Interviewer: A helical protein surface mixes oily side chains that favor burial with charged ones that favor water. How does a small binder satisfy both? Here the target is a hemerythrin from Eubacteriales: MYYIDTLMREHEYIIKLTDHILAVSKEILHGNVNASAIKTITDVIKNYADGYHHKKEEDLVFKAMLDNLGELAEKLVTSGMLVEHDLARYERMMIELSLENYEKDHTDEARLELIGHLMSYRSLLIRHADKENKVVYPFAMKNLPEEIQKHLDEETKVFEEENKEQRDKYIEIINKF

The starting design is a 69-residue minibinder: MKSFADELRDFVDDFFGDDVDPEERDAAEEFIEQFADSDGDLTPEQREQFNDFLDFVYRVYLRQEARRQ

Co-folded model of the target and the binder:
């Protein structure tokens, strides 16, 4: 189905972003804190991974699961995936805070907190995306009625057209990093 | 109407099929029994237990994928 295929393609860009996070973290380990690159990373997290990709999931496929399926689907969304979306938001905030603290005082603790939250975000998103691809999205495709899934395809196309400029901007940033 | 625990059993049966190890089936049932008295209103502790269950299902899937290679 189109609505799943496009979400899975977005995971590929998110994985590429986590590769950039690893590279920046290695620079920090070697004594180079590139504040501009880190701010670009948190901007991509906020406006692509969260503000585009997670928003699309929450507004469309997860809402359809909550509206049309039973208790298991509700727990997969609310006790599973939405909890992990909130954890990802927390890690982004902690990357931002850790960078601010490092800029005020170049302590070893501040560098460690910055690396820690960057690597925590990366580890969380790699696992999160793979669980969606292998468990949650297949569950949705198996259990949602066909007419609901065809409607999700159309809503996805509308969402993508309405947010095309935002999507294309951040994909370019990920690719050119 | 199926209990929540019975919904979890159906999910495990559909997802794992017949080629799951007996230890994995036993572990799945132990997880599911944590929800035996639930009507779908989970406590904070049970929400964490459900996330652990999802991670368990995912780890079983990864083990099955590795065996197929």
């Amino acid at each position: 189905m189109y609505y799943i295929d496009t979400l899975m393609r977005e995971h590929e860009y998110i994985i590429k972003l986590t590769d950039h996070i690893l590279a920046v973290s290695k620079e920090i380990l070697h004594g180079n804190v590139n504040a501009s690159a880190i701010k670009t990373i948190t901007d991509v997290i906020k406006n692509y991974a969260d503000g585009y990709h997670h928003k699309k999931e929450e507004d469309l496929v997860f809402k359809a699961m909550l509206d049309n399926l039973g208790e298991l689907a509700e727990k997969l969304v609310t006790s599973g995936m939405l909890v992990e979306h909130d954890l990802a938001r927390y890690e982004r905030m902690m990357i931002e805070l850790s960078l601010e603290n490092y800029e005020k005082d170049h302590t070893d603790e501040a560098r460690l907190e910055l690396i820690g939250h960057l690597m925590s975000y990366r580890s969380l998103l790699i696992r999160h995306a793979d669980k969606e691809n292998k468990v949650v999205y297949p569950f949705a495709m198996k259990n949602l009625p066909e007419e609901i899934q065809k409607h999700l395809d159309e809503e996805t196309k509308v969402f993508e057209e309405e947010n095309k400029e935002q999507r294309d901007k951040y994909i370019e940033i990920i690719n050119k990093f | 109407m199926k209990s929540f625990a019975d919904e979890l059993r159906d999910f495990v049966d559909d997802f794992f099929g017949d080629d799951v190890d007996p230890e994995e089936r036993d572990a799945a049932e132990e997880f599911i029994e944590q929800f035996a008295d639930s009507d779908g209103d989970l406590t904070p502790e049970q929400r964490e237990q459900f996330n652990d269950f999802l991670d368990f299902v995912y780890r079983v899937y990864l083990r099955q994928e590795a065996r197929r290679q």

Designer: It has to cover the oily groups without stranding the charges. All structures and binding outcomes we discuss are computer predictions, not measurements. The starting design has no reliably placed binding pose, and each candidate is compared with the best so far, the working design.

Interviewer: What does G40H/R47S/F50D/L62H do?

Designer: Predicted binding is reduced. Binder G40 lies in a loop and the others in helix 3. Two hydrophobic side chains become polar, but without a dependable pose, no contact explains the result.

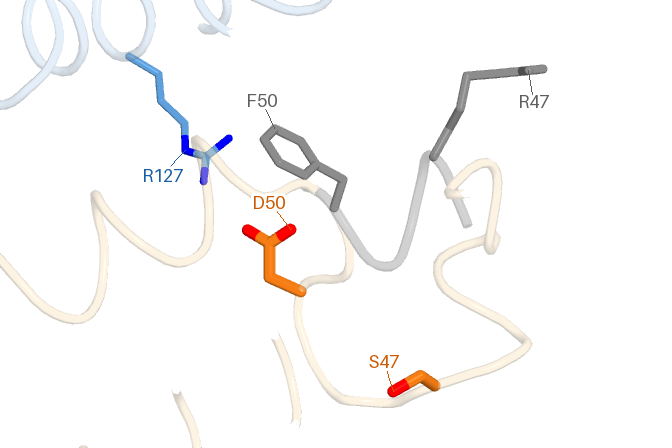
F50D and R47S with target R127, the old binder overlaid on the new pose; old side chains are gray, new ones orange and target residues blue. Only one of the repeated predictions is pictured each time, with dashes for its possible hydrogen bonds; the discussion ignores those that don't recur across predictions.

Interviewer: And F50Y alone?

Designer: It is predicted to be damaging. The ring gains only a hydroxyl, and the binder's placement remains uncertain.

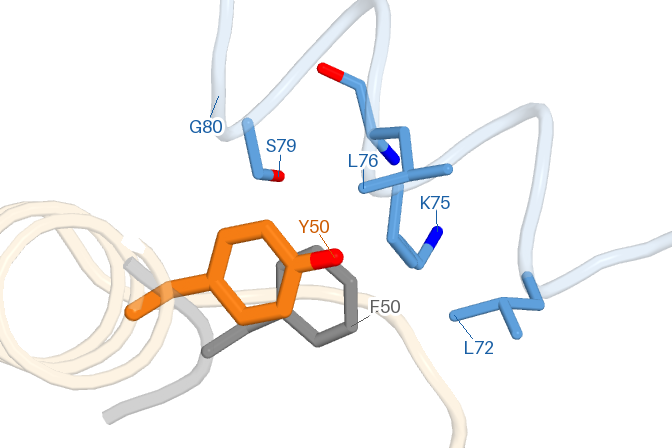
F50Y with target L72, K75, L76, S79 and G80.

Interviewer: What about L54V, also in helix 3?

Designer: Predicted binding is reduced, still without a trustworthy pose. Valine is shorter and less suited to helices than leucine, either of which might matter.

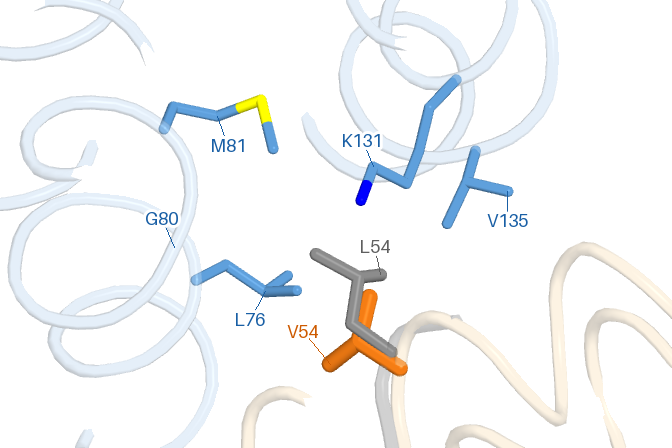
L54V with target L76, G80, M81, K131 and V135.

Interviewer: How does F50Y/L54F/D55N fare?

Designer: The combination is predicted to be damaging. It adds a hydroxyl and a ring to helix 3 and removes a charge. The pose stays unresolved, and the effects cannot be separated.

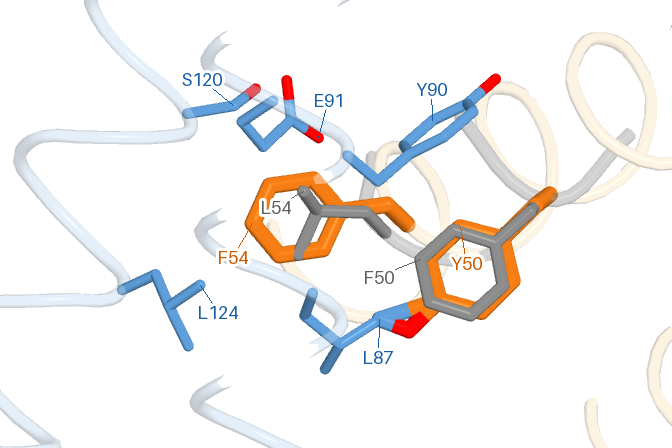
F50Y and L54F with target L87, Y90, E91, S120 and L124, the old binder overlaid on the new pose.

Interviewer: And E7A, in helix 1?

Designer: Predicted binding is reduced. Alanine removes a long, acidic side chain, but there is no settled interface to show why that matters. The starting sequence remains the working design.

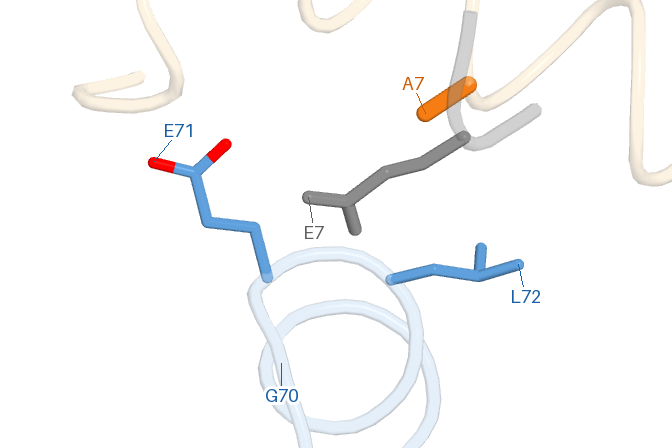
E7A with target G70, E71 and L72.

Interviewer: What happens with N51Q?

Designer: Predicted binding is improved, and this becomes the working design. A confident pose appears, with Q51 in binder helix 3 hydrogen-bonding to the backbone of target S79. Glutamine's extra methylene plausibly brings its amide within reach.

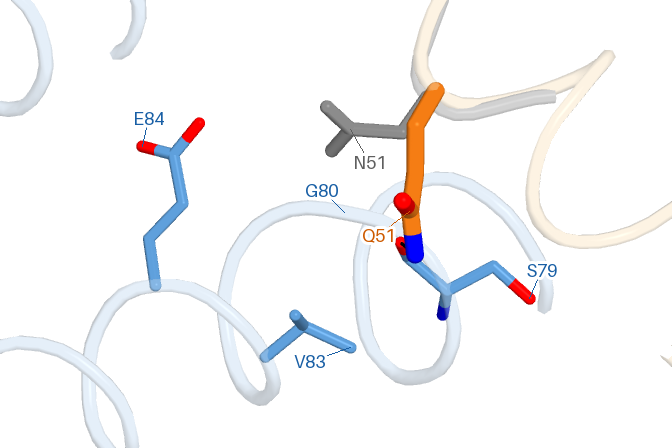
N51Q with target S79, G80, V83 and E84.

Interviewer: What about Y58R, further along that helix?

Designer: It is predicted to be severely damaging. Binder Y58 hydrogen-bonds to target D130 and rests against D130, K131 and V135. With arginine, the pose becomes unreliable. A flexible positive chain may be a poor substitute for a ring beside a lysine.

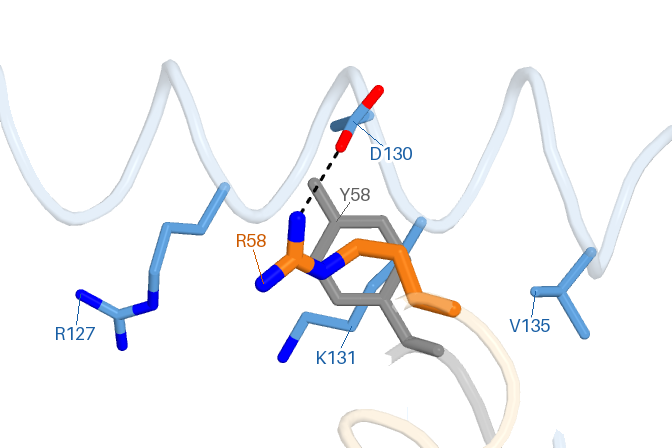
Y58R with target R127, D130, K131 and V135.

Interviewer: And E65D?

Designer: Predicted binding is essentially unchanged, so E65 stays. This helix 3 glutamate forms a salt bridge with target K134, whereas the shorter aspartate makes no lasting contact. The bridge appears dispensable here.

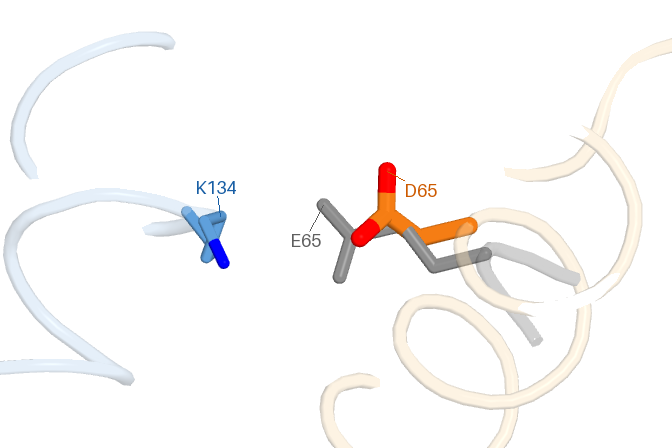
E65D with target K134.

Interviewer: What does L42F do in the loop before helix 3?

Designer: Predicted binding is greatly improved, and the mutation is kept. Leucine lies against target K75, while phenylalanine covers both K75 and S79. Binder R47 also gains a hydrogen bond to the backbone of target T78. The broad ring probably suits the hydrocarbon stem of the lysine.

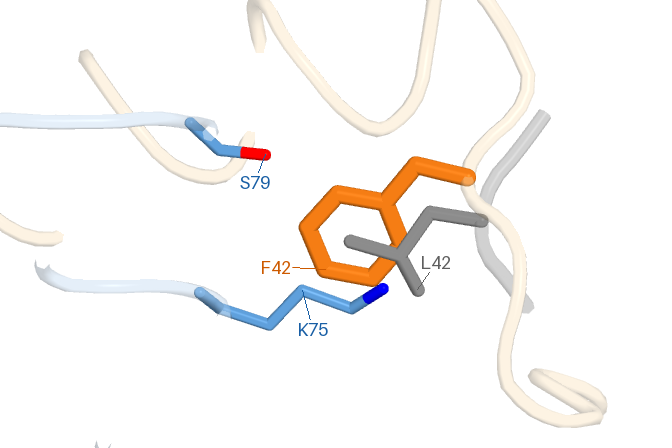
L42F with target K75 and S79.

Interviewer: How about E65Q?

Designer: That is predicted to be damaging. The neutral amide loses the salt bridge to target K134 and finds no stable replacement. Aspartate lost it too without a penalty, so the contacts alone don't explain this.

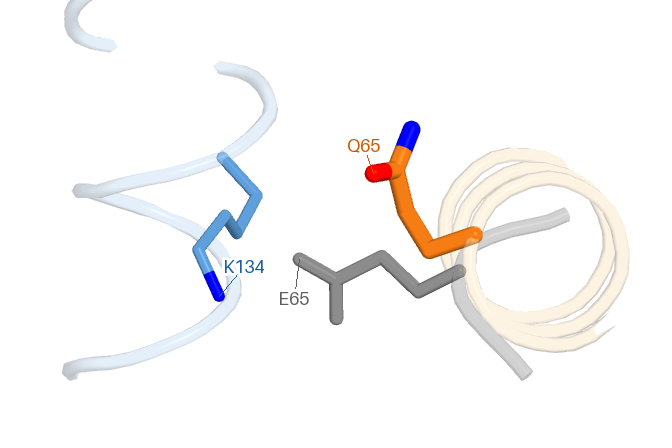
E65Q with target K134.

Interviewer: What comes of L8M/S38V/D39S/L54F?

Designer: Predicted binding is improved, and all four carry forward. Binder L54 contacts only target L76, whereas F54 also reaches M81, K131, V135 and V136, suggesting that it fills a largely hydrophobic hollow. M8 grazes target L72 as leucine did, and a faint loop contact with target E71 passes from position 38 to 39.

Elsewhere, binder E7 gains contacts with target E71 and L72, and binder F11 with V135, while binder R47 loses its T78 bond and V57 its contact with V135. The ring is an appealing explanation, but L54F is not isolated, and it also appeared in an earlier losing combination.

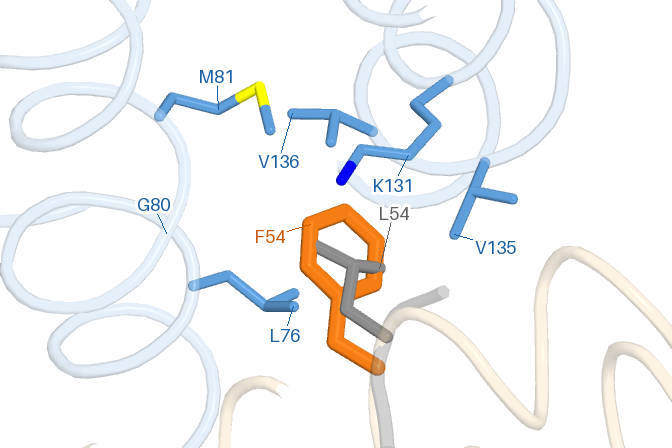
L54F with target L76, G80, M81, K131, V135 and V136.

Interviewer: And E7Q/F15L, both in helix 1?

Designer: The pair is predicted to be advantageous and joins the working design. Q7 keeps glutamate's hydrogen bonds to the backbone of target E71 and L72, and its packing against L72. Binder F15 lay against target V135 and F139, while L15 only brushes K134 and V135. Binder F54 gains target G80, and binder Y58 loses V135. Removing a negative charge near E71 may help, though neither mutation is tested alone.

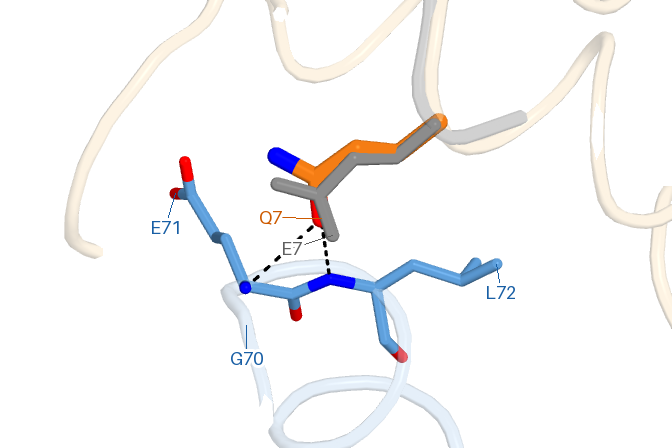
E7Q with target G70, E71 and L72.

Interviewer: What about M1S?

Designer: It is predicted to be tolerated, with no real gain, so it is not adopted. Neither residue at the binder's tip has a persistent target contact.

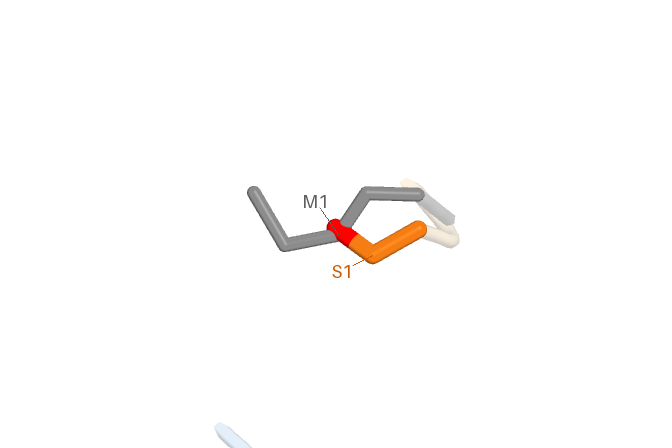
M1S, with no target residue close enough to draw.

Interviewer: How does F42Y/D55I do?

Designer: Predicted binding is sharply reduced. In the loop, Y42 keeps target K75 but loses S79. In helix 3, D55 forms salt bridges with target R127 and K131, despite the nearby negative charge of target E84; isoleucine merely leans on K131. Losing those charge pairs is a likely cost, but the added hydroxyl could contribute.

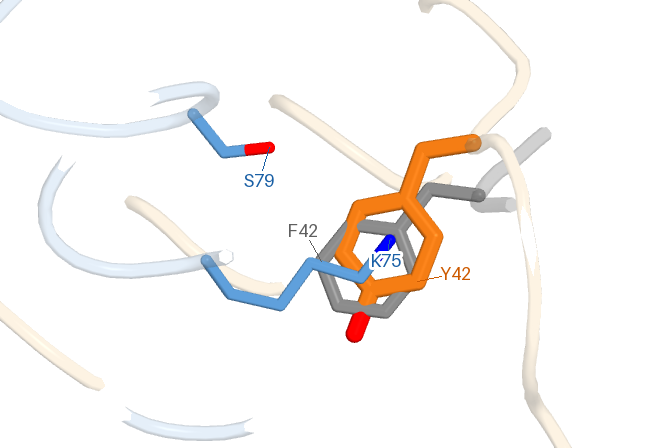
F42Y with target K75 and S79.

Interviewer: And E65L?

Designer: Predicted binding is about unchanged, and glutamate stays. Leucine gives up the salt bridge but still lies against target K134, while binder F54 loses target G80. Again, the bridge looks optional.

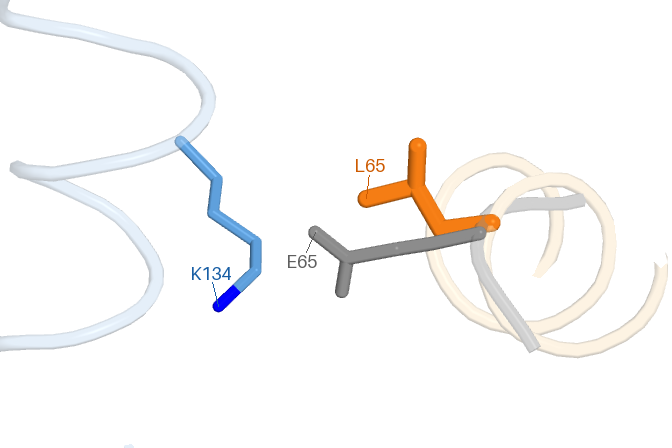
E65L with target K134.

Interviewer: What about Q7E/D41P/R47F?

Designer: Together they are predicted to be damaging. E7 retains the backbone bonds and adds contact with target G70. P41 loses the loop aspartate's light touch on target K75, and F47 extends arginine's packing from target S79 to V83. Binder D55 moves away from target E84 but loses its bridge to K131. That loss or the restored charge at position 7 might outweigh the extra packing.

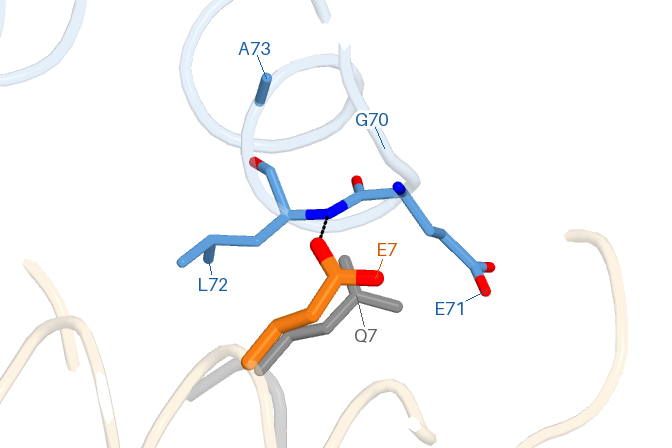
Q7E with target G70, E71, L72 and A73.

Interviewer: What happens with F4L/F31Y/Y61V?

Designer: Predicted binding is improved, making this the working design. In helix 1, L4 keeps phenylalanine's contacts with target E71 and L72 but gives up K75. Position 31, in helix 2, has no steady target contact either way, and V61 in helix 3 meets target K134 as tyrosine did. Binder D14 loses a salt bridge to target K142. These contacts don't account for the gain.

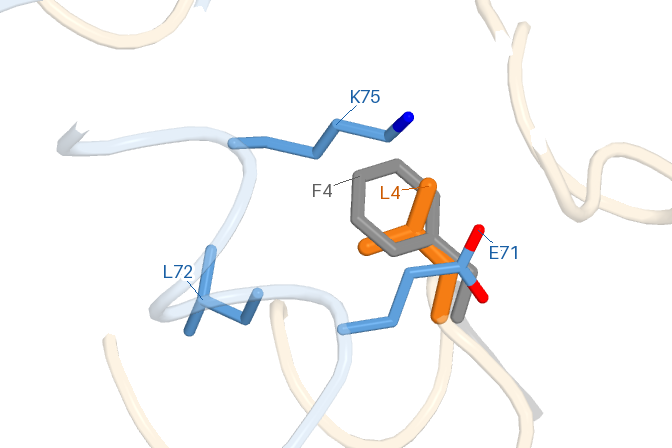
F4L with target E71, L72 and K75.

Interviewer: And L4H/Q51E/F54L/Y58F?

Designer: The set is predicted to be strongly damaging, and no reliable pose survives. H4 puts a polar ring where leucine met target L72, and E51 replaces the amide bonded to target S79 with an acid. L54 shrinks the side chain in the hollow, and F58 lacks the hydroxyl that bonded to target D130. Any of these could contribute.

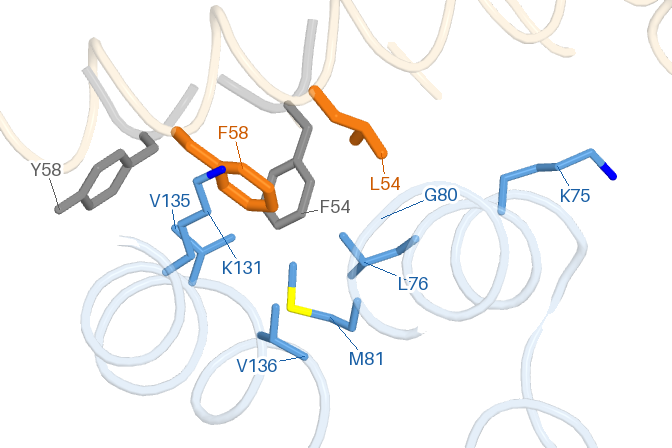
F54L and Y58F with target K75, L76, G80, M81, K131, V135 and V136.

Interviewer: Which design comes out best overall?

Designer: The one reached with F4L/F31Y/Y61V, which has a confident interface and greatly improved predicted binding over the start. Its sequence is: MKSLADQMRDFVDDLFGDDVDPEERDAAEEYIEQFADVSGDFTPEQREQFQDFFDFVYRVVLRQEARRQ

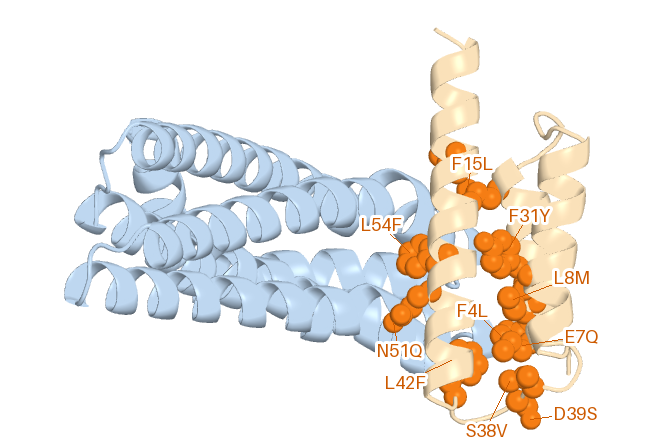
The final complex, with the target pale blue, the binder pale orange and side chains that differ from the start as orange spheres.

Interviewer: So what does this target want from a binder?

Designer: The predictions favor an aromatic center, with binder F11, F50 and F54 together covering target L72, L76, M81, V135, V136 and F139. Around it, the clearest single-mutation evidence supports phenylalanine at binder 42 against target K75 and S79, glutamine at 51 reaching the S79 backbone, and tyrosine at 58 bonding to D130.

With less certainty, they favor glutamine at binder 7 for the backbone of target E71 and L72, and aspartate at 55 for target R127 and K131. Moderate hydrophobic side chains serve at binder 4, 15 and 61, while the salt bridge at 65 seems optional.

They argue against arginine at 58, glutamine at 65, and combinations that strip charge from 55 or disturb 51, 54 and 58 together. Alanine at 7, tyrosine at 50 and valine at 54 are also disfavored, though only on evidence from uncertain poses.